# Designing a minibinder against an Actinomycetes polyketide cyclase / dehydrase and lipid transport protein

Target sequence: MSPDATGQIEVSAAPAKVYALVSDPGALAGAATEYCGHRWLGGATGPAVGAKFRGSNRRGVRRWSTTVVITAADAGRRFAFDVKLGPIPVSRWEYVIEPAGDGCVVTESMWDQRPGWFTPLTVVATGVKDRSVTNRVNIGETLARLKSAVE

Starting binder: MTEEARDDFRDYLFIMRLMLEVVRTRDPDAKELWRQVDRLMRRRKGILRAHASPEEVEEYKRLRREIKRRLRQ

Predicted starting complex, target first:
């Protein structure tokens, strides 16, 4: 299934260094545009499949929180997670890291999981009418900041 | 667990607040959206009572009344 938004960047750093950033919610918050904070849940202390954290997000004056469930934590290769609001699936995110020369290529992708009826509520929550366009821009910004942070 | 149930309840209240904003903008799909939201909330009635403060229960009741009132206009 094709992602609803995706972006890719070449990074002059080891795959493990990139993975350490994307798989650490605290570090990732420094590179992300909307995502800005976290709290681990259920006694989790780090990235592992099934671990959950409560994510804090902002856009302008708007604030919202979601629950993040980690679905892949393949060190140096892949980090993925699902985002939900209460019982409602919102999105799936994936970072794929592939060695290339002395560095790597990092691909960030997202899939919209929202039921169709839920979309108007998310527009009110975030102020974003076209999530695909905004996500593509945010992915580009996140990848650029990630590159700057690890190089 | 109880922490997650509390987060779920607060997410439901957040959804209710968003729903009120939708009805305030007179979105033509607001009635159908309310049916979906209200159905979701009804499934969680027990959780609302078990993990909610009196203030949160009152907020839920107030939001529900206001949403329904506005949809009848």

All structures and effects on binding described here come from computation, not experiment.

## The binder's first helix

The first candidate, E4P+F14G+L18Y+Q36E, brings a large predicted loss, and the model cannot place it reliably. In the parent sequence, Glu4 forms a salt bridge with target Lys52, Phe14 and Leu18 cover hydrophobic target residues including Leu85 and Leu121, and Gln36 touches target Trp117. Proline and glycine both tend to destabilize helices, but no single edit can be blamed.

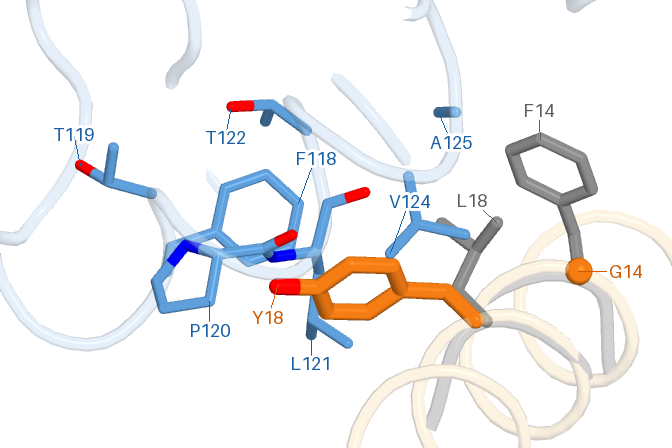
L18Y and F14G overlaid on the parent's pose near target Leu121, Val124 and Ala125, with old side chains gray, new ones orange and target residues blue. Here and below, any dashes link polar atoms that lie close in one sampled model; the text counts only contacts that most of the models share.

With D11E+M19L, computed binding goes down sharply. Binder Asp11 pairs with target Arg54 and hydrogen-bonds to the backbone of target Gly86; the longer Glu11 keeps both links and also reaches target Ser65. However, binder Leu19 only grazes target Leu121, where methionine rested, and binder Phe14 and Leu18 lose target Ala125 and Val124, respectively. New polar contacts, including salt bridges elsewhere, may not repay the looser hydrophobic fit.

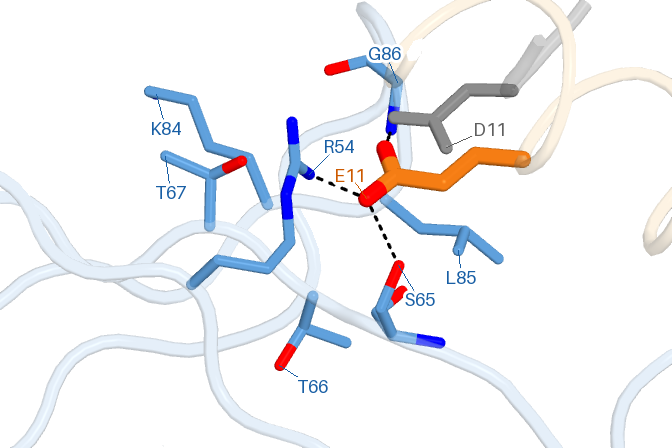
D11E beside target Arg54, Ser65 and Gly86.

D7G+V37T ranks far worse, with no dependable binding geometry. Binder Asp7 ordinarily pairs with target Arg39 and lies against target Arg54, both on strands, whereas binder Val37 only brushes the target. Removing an acid from between two arginines is a plausible cause, though it is not tested alone.

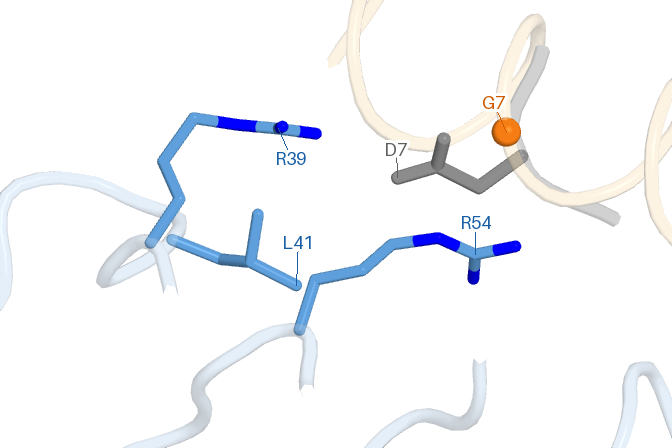
D7G near target Arg39 and Arg54.

For M1H+E3Q+D7S+L18F, predicted binding is greatly reduced and the placement is uncertain. Binder Met1 has no lasting contact to lose, but Glu3 and Asp7 both form salt bridges with target Arg39. Their neutral replacements cannot balance its charge, and phenylalanine adds bulk where binder Leu18 meets the target's helix.

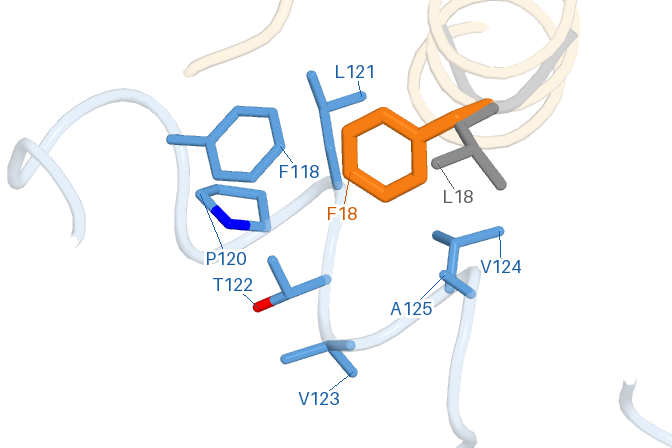
L18F superimposed on the parent's pose, by target Leu121, Val124 and Ala125.

The candidate E3F+I15N+L18R+L40I is much less likely to bind, by the model, which settles on no clear complex. Binder Ile15 normally contacts target Leu85 and Phe118, and the edits put a polar group there and a charge at position 18, both facing nonpolar surface. The binder also gives up Glu3's acid and reshapes Leu40, which lay against target Pro87 and Ile88.

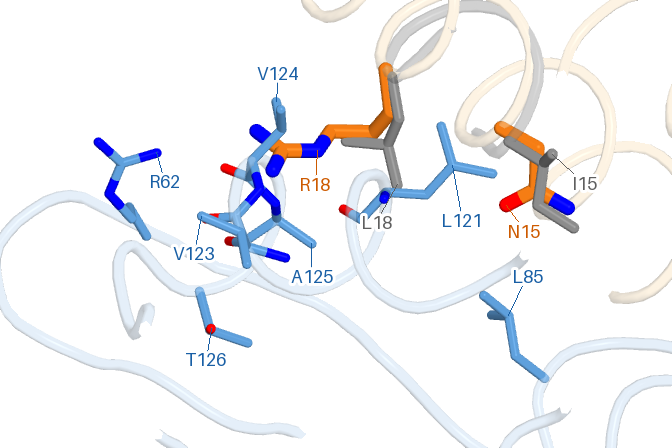
L18R and I15N overlaid on the parent's pose, near target Leu85, Leu121 and Val124.

E4F+D8Y+L18D+D27N also produces a large predicted loss, without a trustworthy pose. Binder Asp8 and Asp27 make little or no contact in the parent sequence. The likelier costs are removing Glu4's charge from target Lys52 and setting a short acid against target Leu121, Val124 and Ala125, where it would shed water without finding a countercharge.

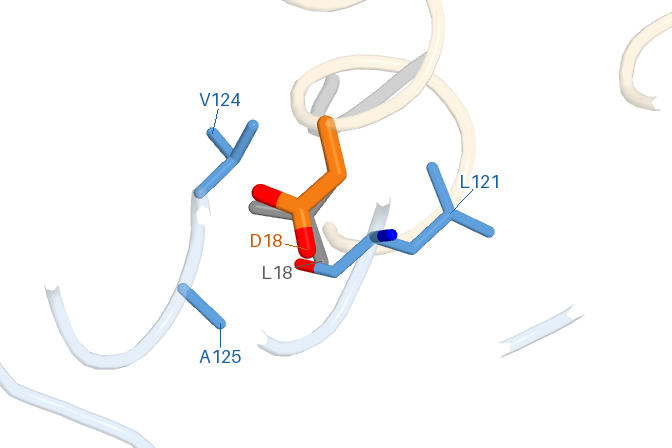
L18D superimposed on the parent's pose, facing target Leu121, Val124 and Ala125.

After D11Y+R44I, computed binding falls steeply, and the binder's position is unresolved. Binder Arg44 only skims target Pro87, while Asp11 links the target's Arg54 to its Gly86 loop. Both glutamate and tyrosine at position 11 now appear in poor candidates, suggesting that this site wants a short acid, although each came with another edit.

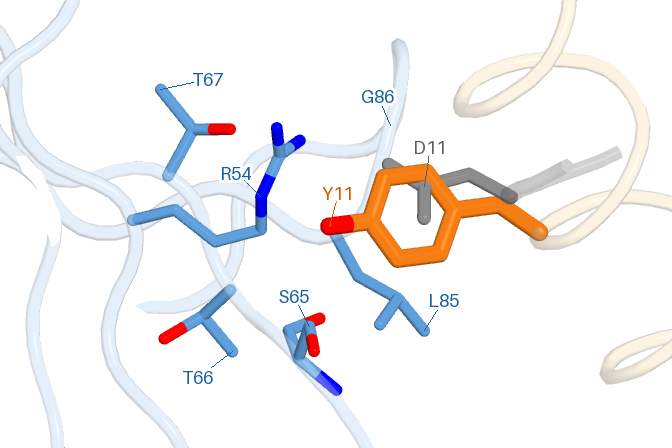
D11Y among target Arg54, Leu85 and Gly86.

## Around the target's Trp117–Ala125 helix

L18F+L33Y ranks worse than the parent sequence. Binder Phe18 retains target Leu121 and Ala125 but lets go of Val124. On the binder's second helix, Tyr33 touches target Pro120 instead of Trp117 and Leu121. Binder Val22 picks up Leu121 and Val124, so the rings seem to rearrange the fit without improving it.

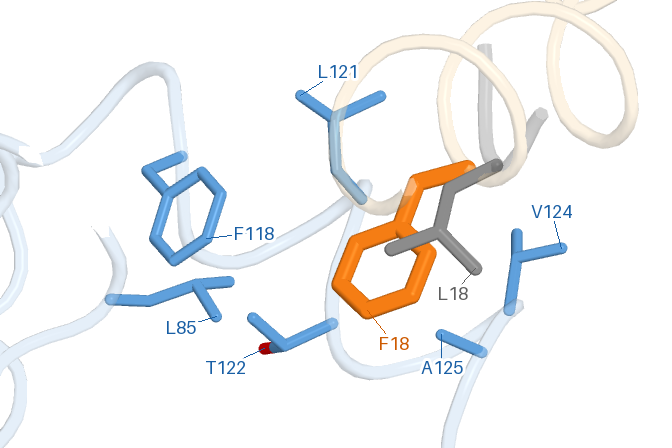
L18F next to target Leu121, Val124 and Ala125.

With E3D+I15V+L33E+L40K, predicted binding is heavily reduced, and no reliable arrangement emerges. Binder Glu3 and Ile15 each become a carbon shorter, while Leu33 and Leu40 become charged. Those leucines face nonpolar target residues, including Trp117 and Ile88, so burying charges there is probably costly.

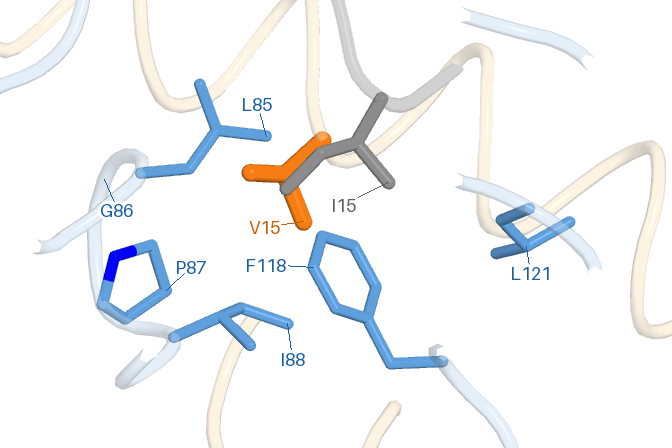
I15V near target Leu85 and Phe118.

Y12F+L33A gives a predicted gain and becomes the parent sequence. Both edited binder residues contact the target more lightly: Phe12 just reaches Pro87, and Ala33 skims Trp117, Pro120 and Leu121. Elsewhere, binder Asp7 and Glu21 gain salt bridges with target Arg54 and Arg62, though some hydrophobic contact is lost. A small residue at position 33 may let the helices settle better, but the two edits cannot be separated.

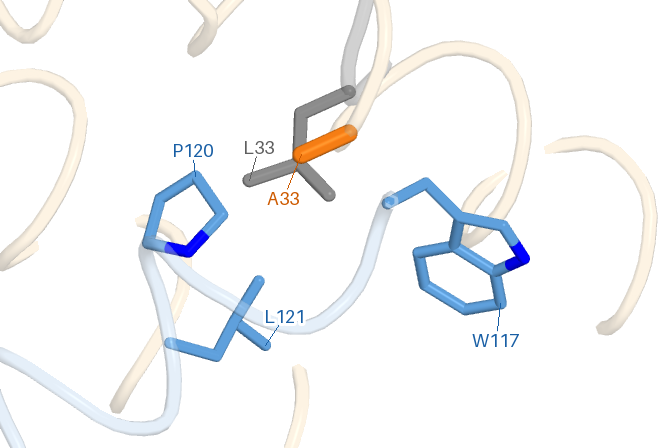
L33A facing target Trp117, Pro120 and Leu121.

For L18Q+M19L, computed binding goes up, and both edits are carried forward. Binder Gln18 keeps leucine's contacts with target Leu121, Val124 and Ala125 and adds a hydrogen bond to the Ala125 backbone. Its uncharged amide can donate that bond while its carbons lie along nonpolar surface. Binder Leu19 now rests against target Leu121, which Met19 had come to touch only faintly. M19L earlier accompanied a large predicted loss, so any benefit may depend on its neighbors.

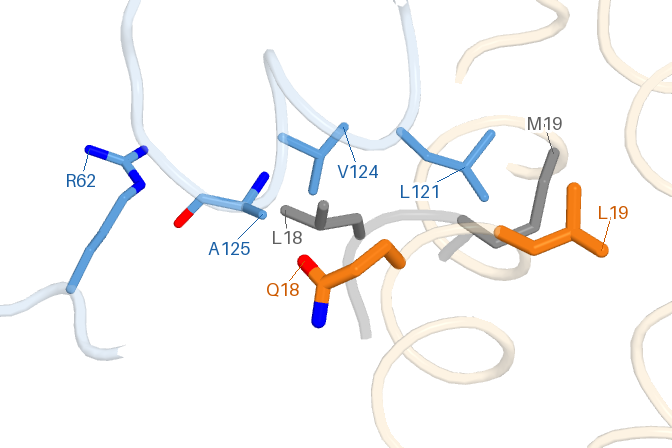
L18Q and M19L by target Leu121, Val124 and Ala125.

E4R+Q18I ranks far below the new parent sequence. Binder Arg4 puts a positive charge beside target Lys52, replacing a salt bridge with likely repulsion. Binder Ile18 keeps the hydrophobic contacts and reaches target Arg62, but cannot hydrogen-bond to Ala125. Either change could contribute, and binder Asp11 and Phe14 lose contacts too.

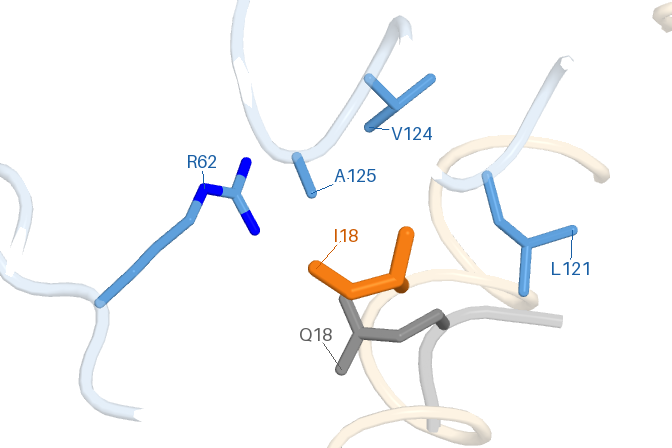
Q18I near target Arg62, Val124 and Ala125.

The model finds E3Q+F14A+V22I+V37N far less likely to bind and cannot position it with confidence. Alanine removes the binder ring that spans target Trp64, Leu85 and Ala125, probably leaving a gap, as glycine would. The binder also loses Glu3's charge, enlarges Val22 beside target Pro120 and Leu121, and turns Val37 polar beside target Trp117.

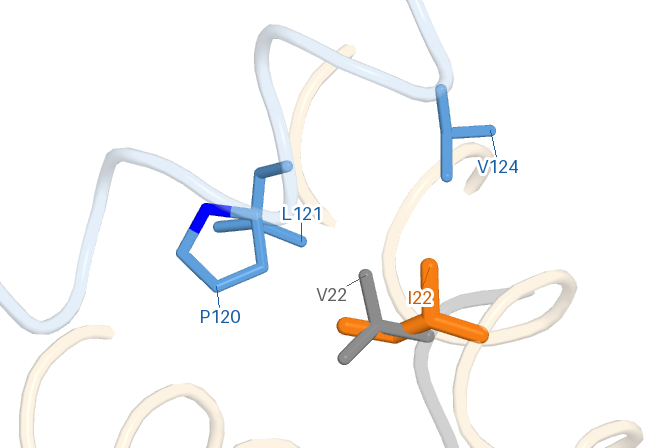
V22I beside target Pro120 and Leu121.

## Between the target's Leu85 loop and its helix

I15Y+A33V leads to a large predicted loss. Binder Tyr15 keeps target Leu85 and Phe118 and extends to Leu121, while binder Val33 trades target Trp117 for Pro120 and Leu121. Meanwhile, binder Phe14 loses target Leu85 and Asp11 no longer lies snugly against target Gly86. The added bulk seems to push neighboring residues out of place.

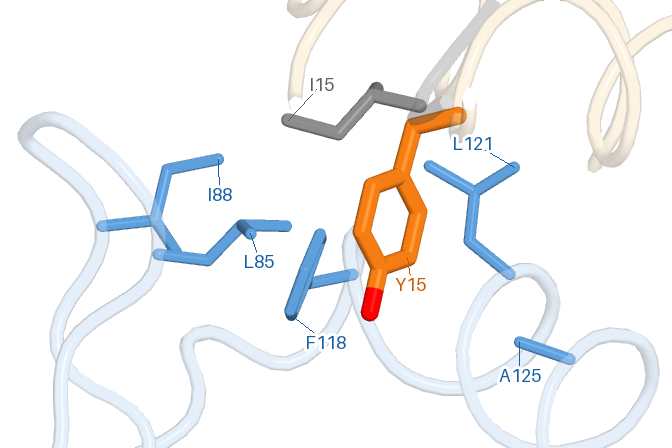
I15Y among target Leu85, Phe118 and Leu121.

With I15P+E21M, computed binding drops a long way, leaving no convincing pose. Methionine replaces binder Glu21 beside target Val124, a chemically reasonable match. Proline is the stronger suspect: it lacks the backbone NH needed in mid-helix and cannot reproduce binder Ile15's fit against target Leu85 and Phe118.

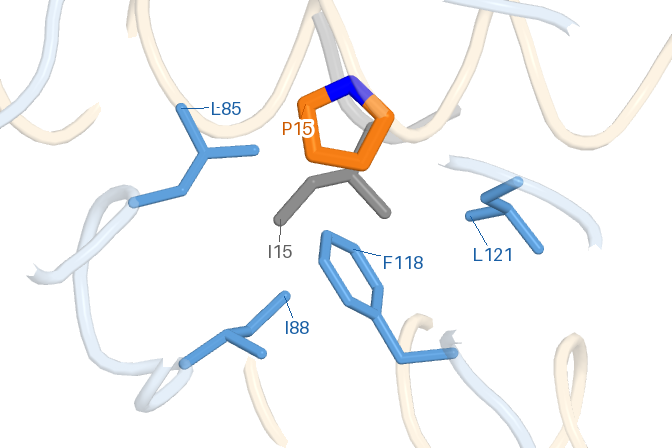
I15P near target Leu85 and Phe118.

Predicted binding is improved by E21I+V22L+Q36K+K61E, which becomes the parent sequence. Binder Ile21, Leu22 and Lys36 keep their predecessors' target partners: Val124, Pro120 with Leu121, and Trp117, respectively. Position 61, on the binder's third helix, stays out of steady contact. Binder Ala33 gains target Leu121 as Gln18 loses it. More nonpolar surface at positions 21 and 22 may suit the target's helix, but the contacts do not single out a cause.

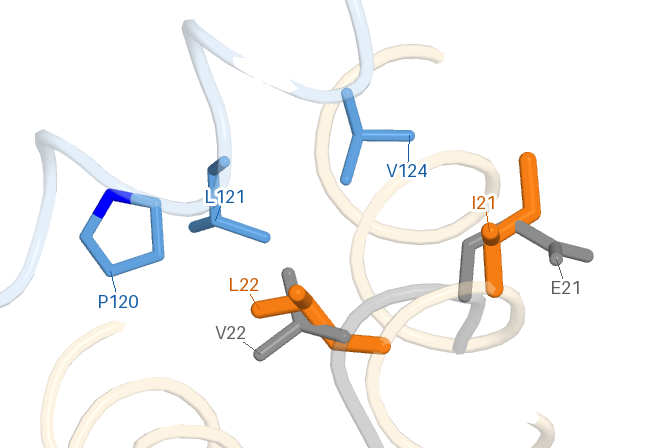
V22L and E21I against target Pro120, Leu121 and Val124.

## What the target wants from a binder

The best design carries Y12F+L18Q+M19L+E21I+V22L+L33A+Q36K+K61E. It ranks far better than the starting binder, and its predicted interface is confident.

Final sequence: MTEEARDDFRDFLFIMRQLLILVRTRDPDAKEAWRKVDRLMRRRKGILRAHASPEEVEEYERLRREIKRRLRQ

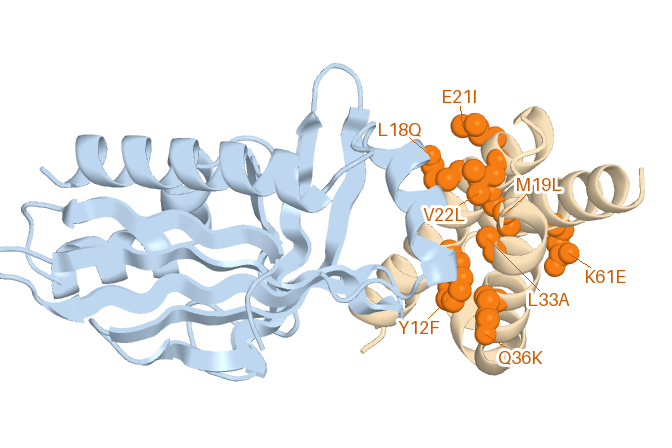
The whole final complex, with the target pale blue, the binder pale orange and side chains that differ from the start as orange spheres.

The predictions favor acids early in the binder's first helix: Glu3 and Asp7 for target Arg39, Glu4 for target Lys52, and a short Asp11 for target Arg54 and the Gly86 backbone. They also favor keeping binder Phe14 against target Trp64, Leu85 and Ala125, and Ile15 against target Leu85 and Phe118. Every candidate that changes one of these positions ranks far worse, though always with other edits present.

Along the target's helix, the model prefers aliphatic binder residues at 19, 21 and 22 and a small alanine at 33. Glutamine suits position 18, although its hydrogen bond is not evident in the final complex. Binder Lys36, Val37 and Leu40 cover target Trp117, while Phe12 and Arg44 meet target Pro87.

The predictions argue against proline or glycine in the binding helix, positive charge near target Lys52, charged residues at binder positions 18, 33 and 40, and aromatic rings at 15, 18 and 33.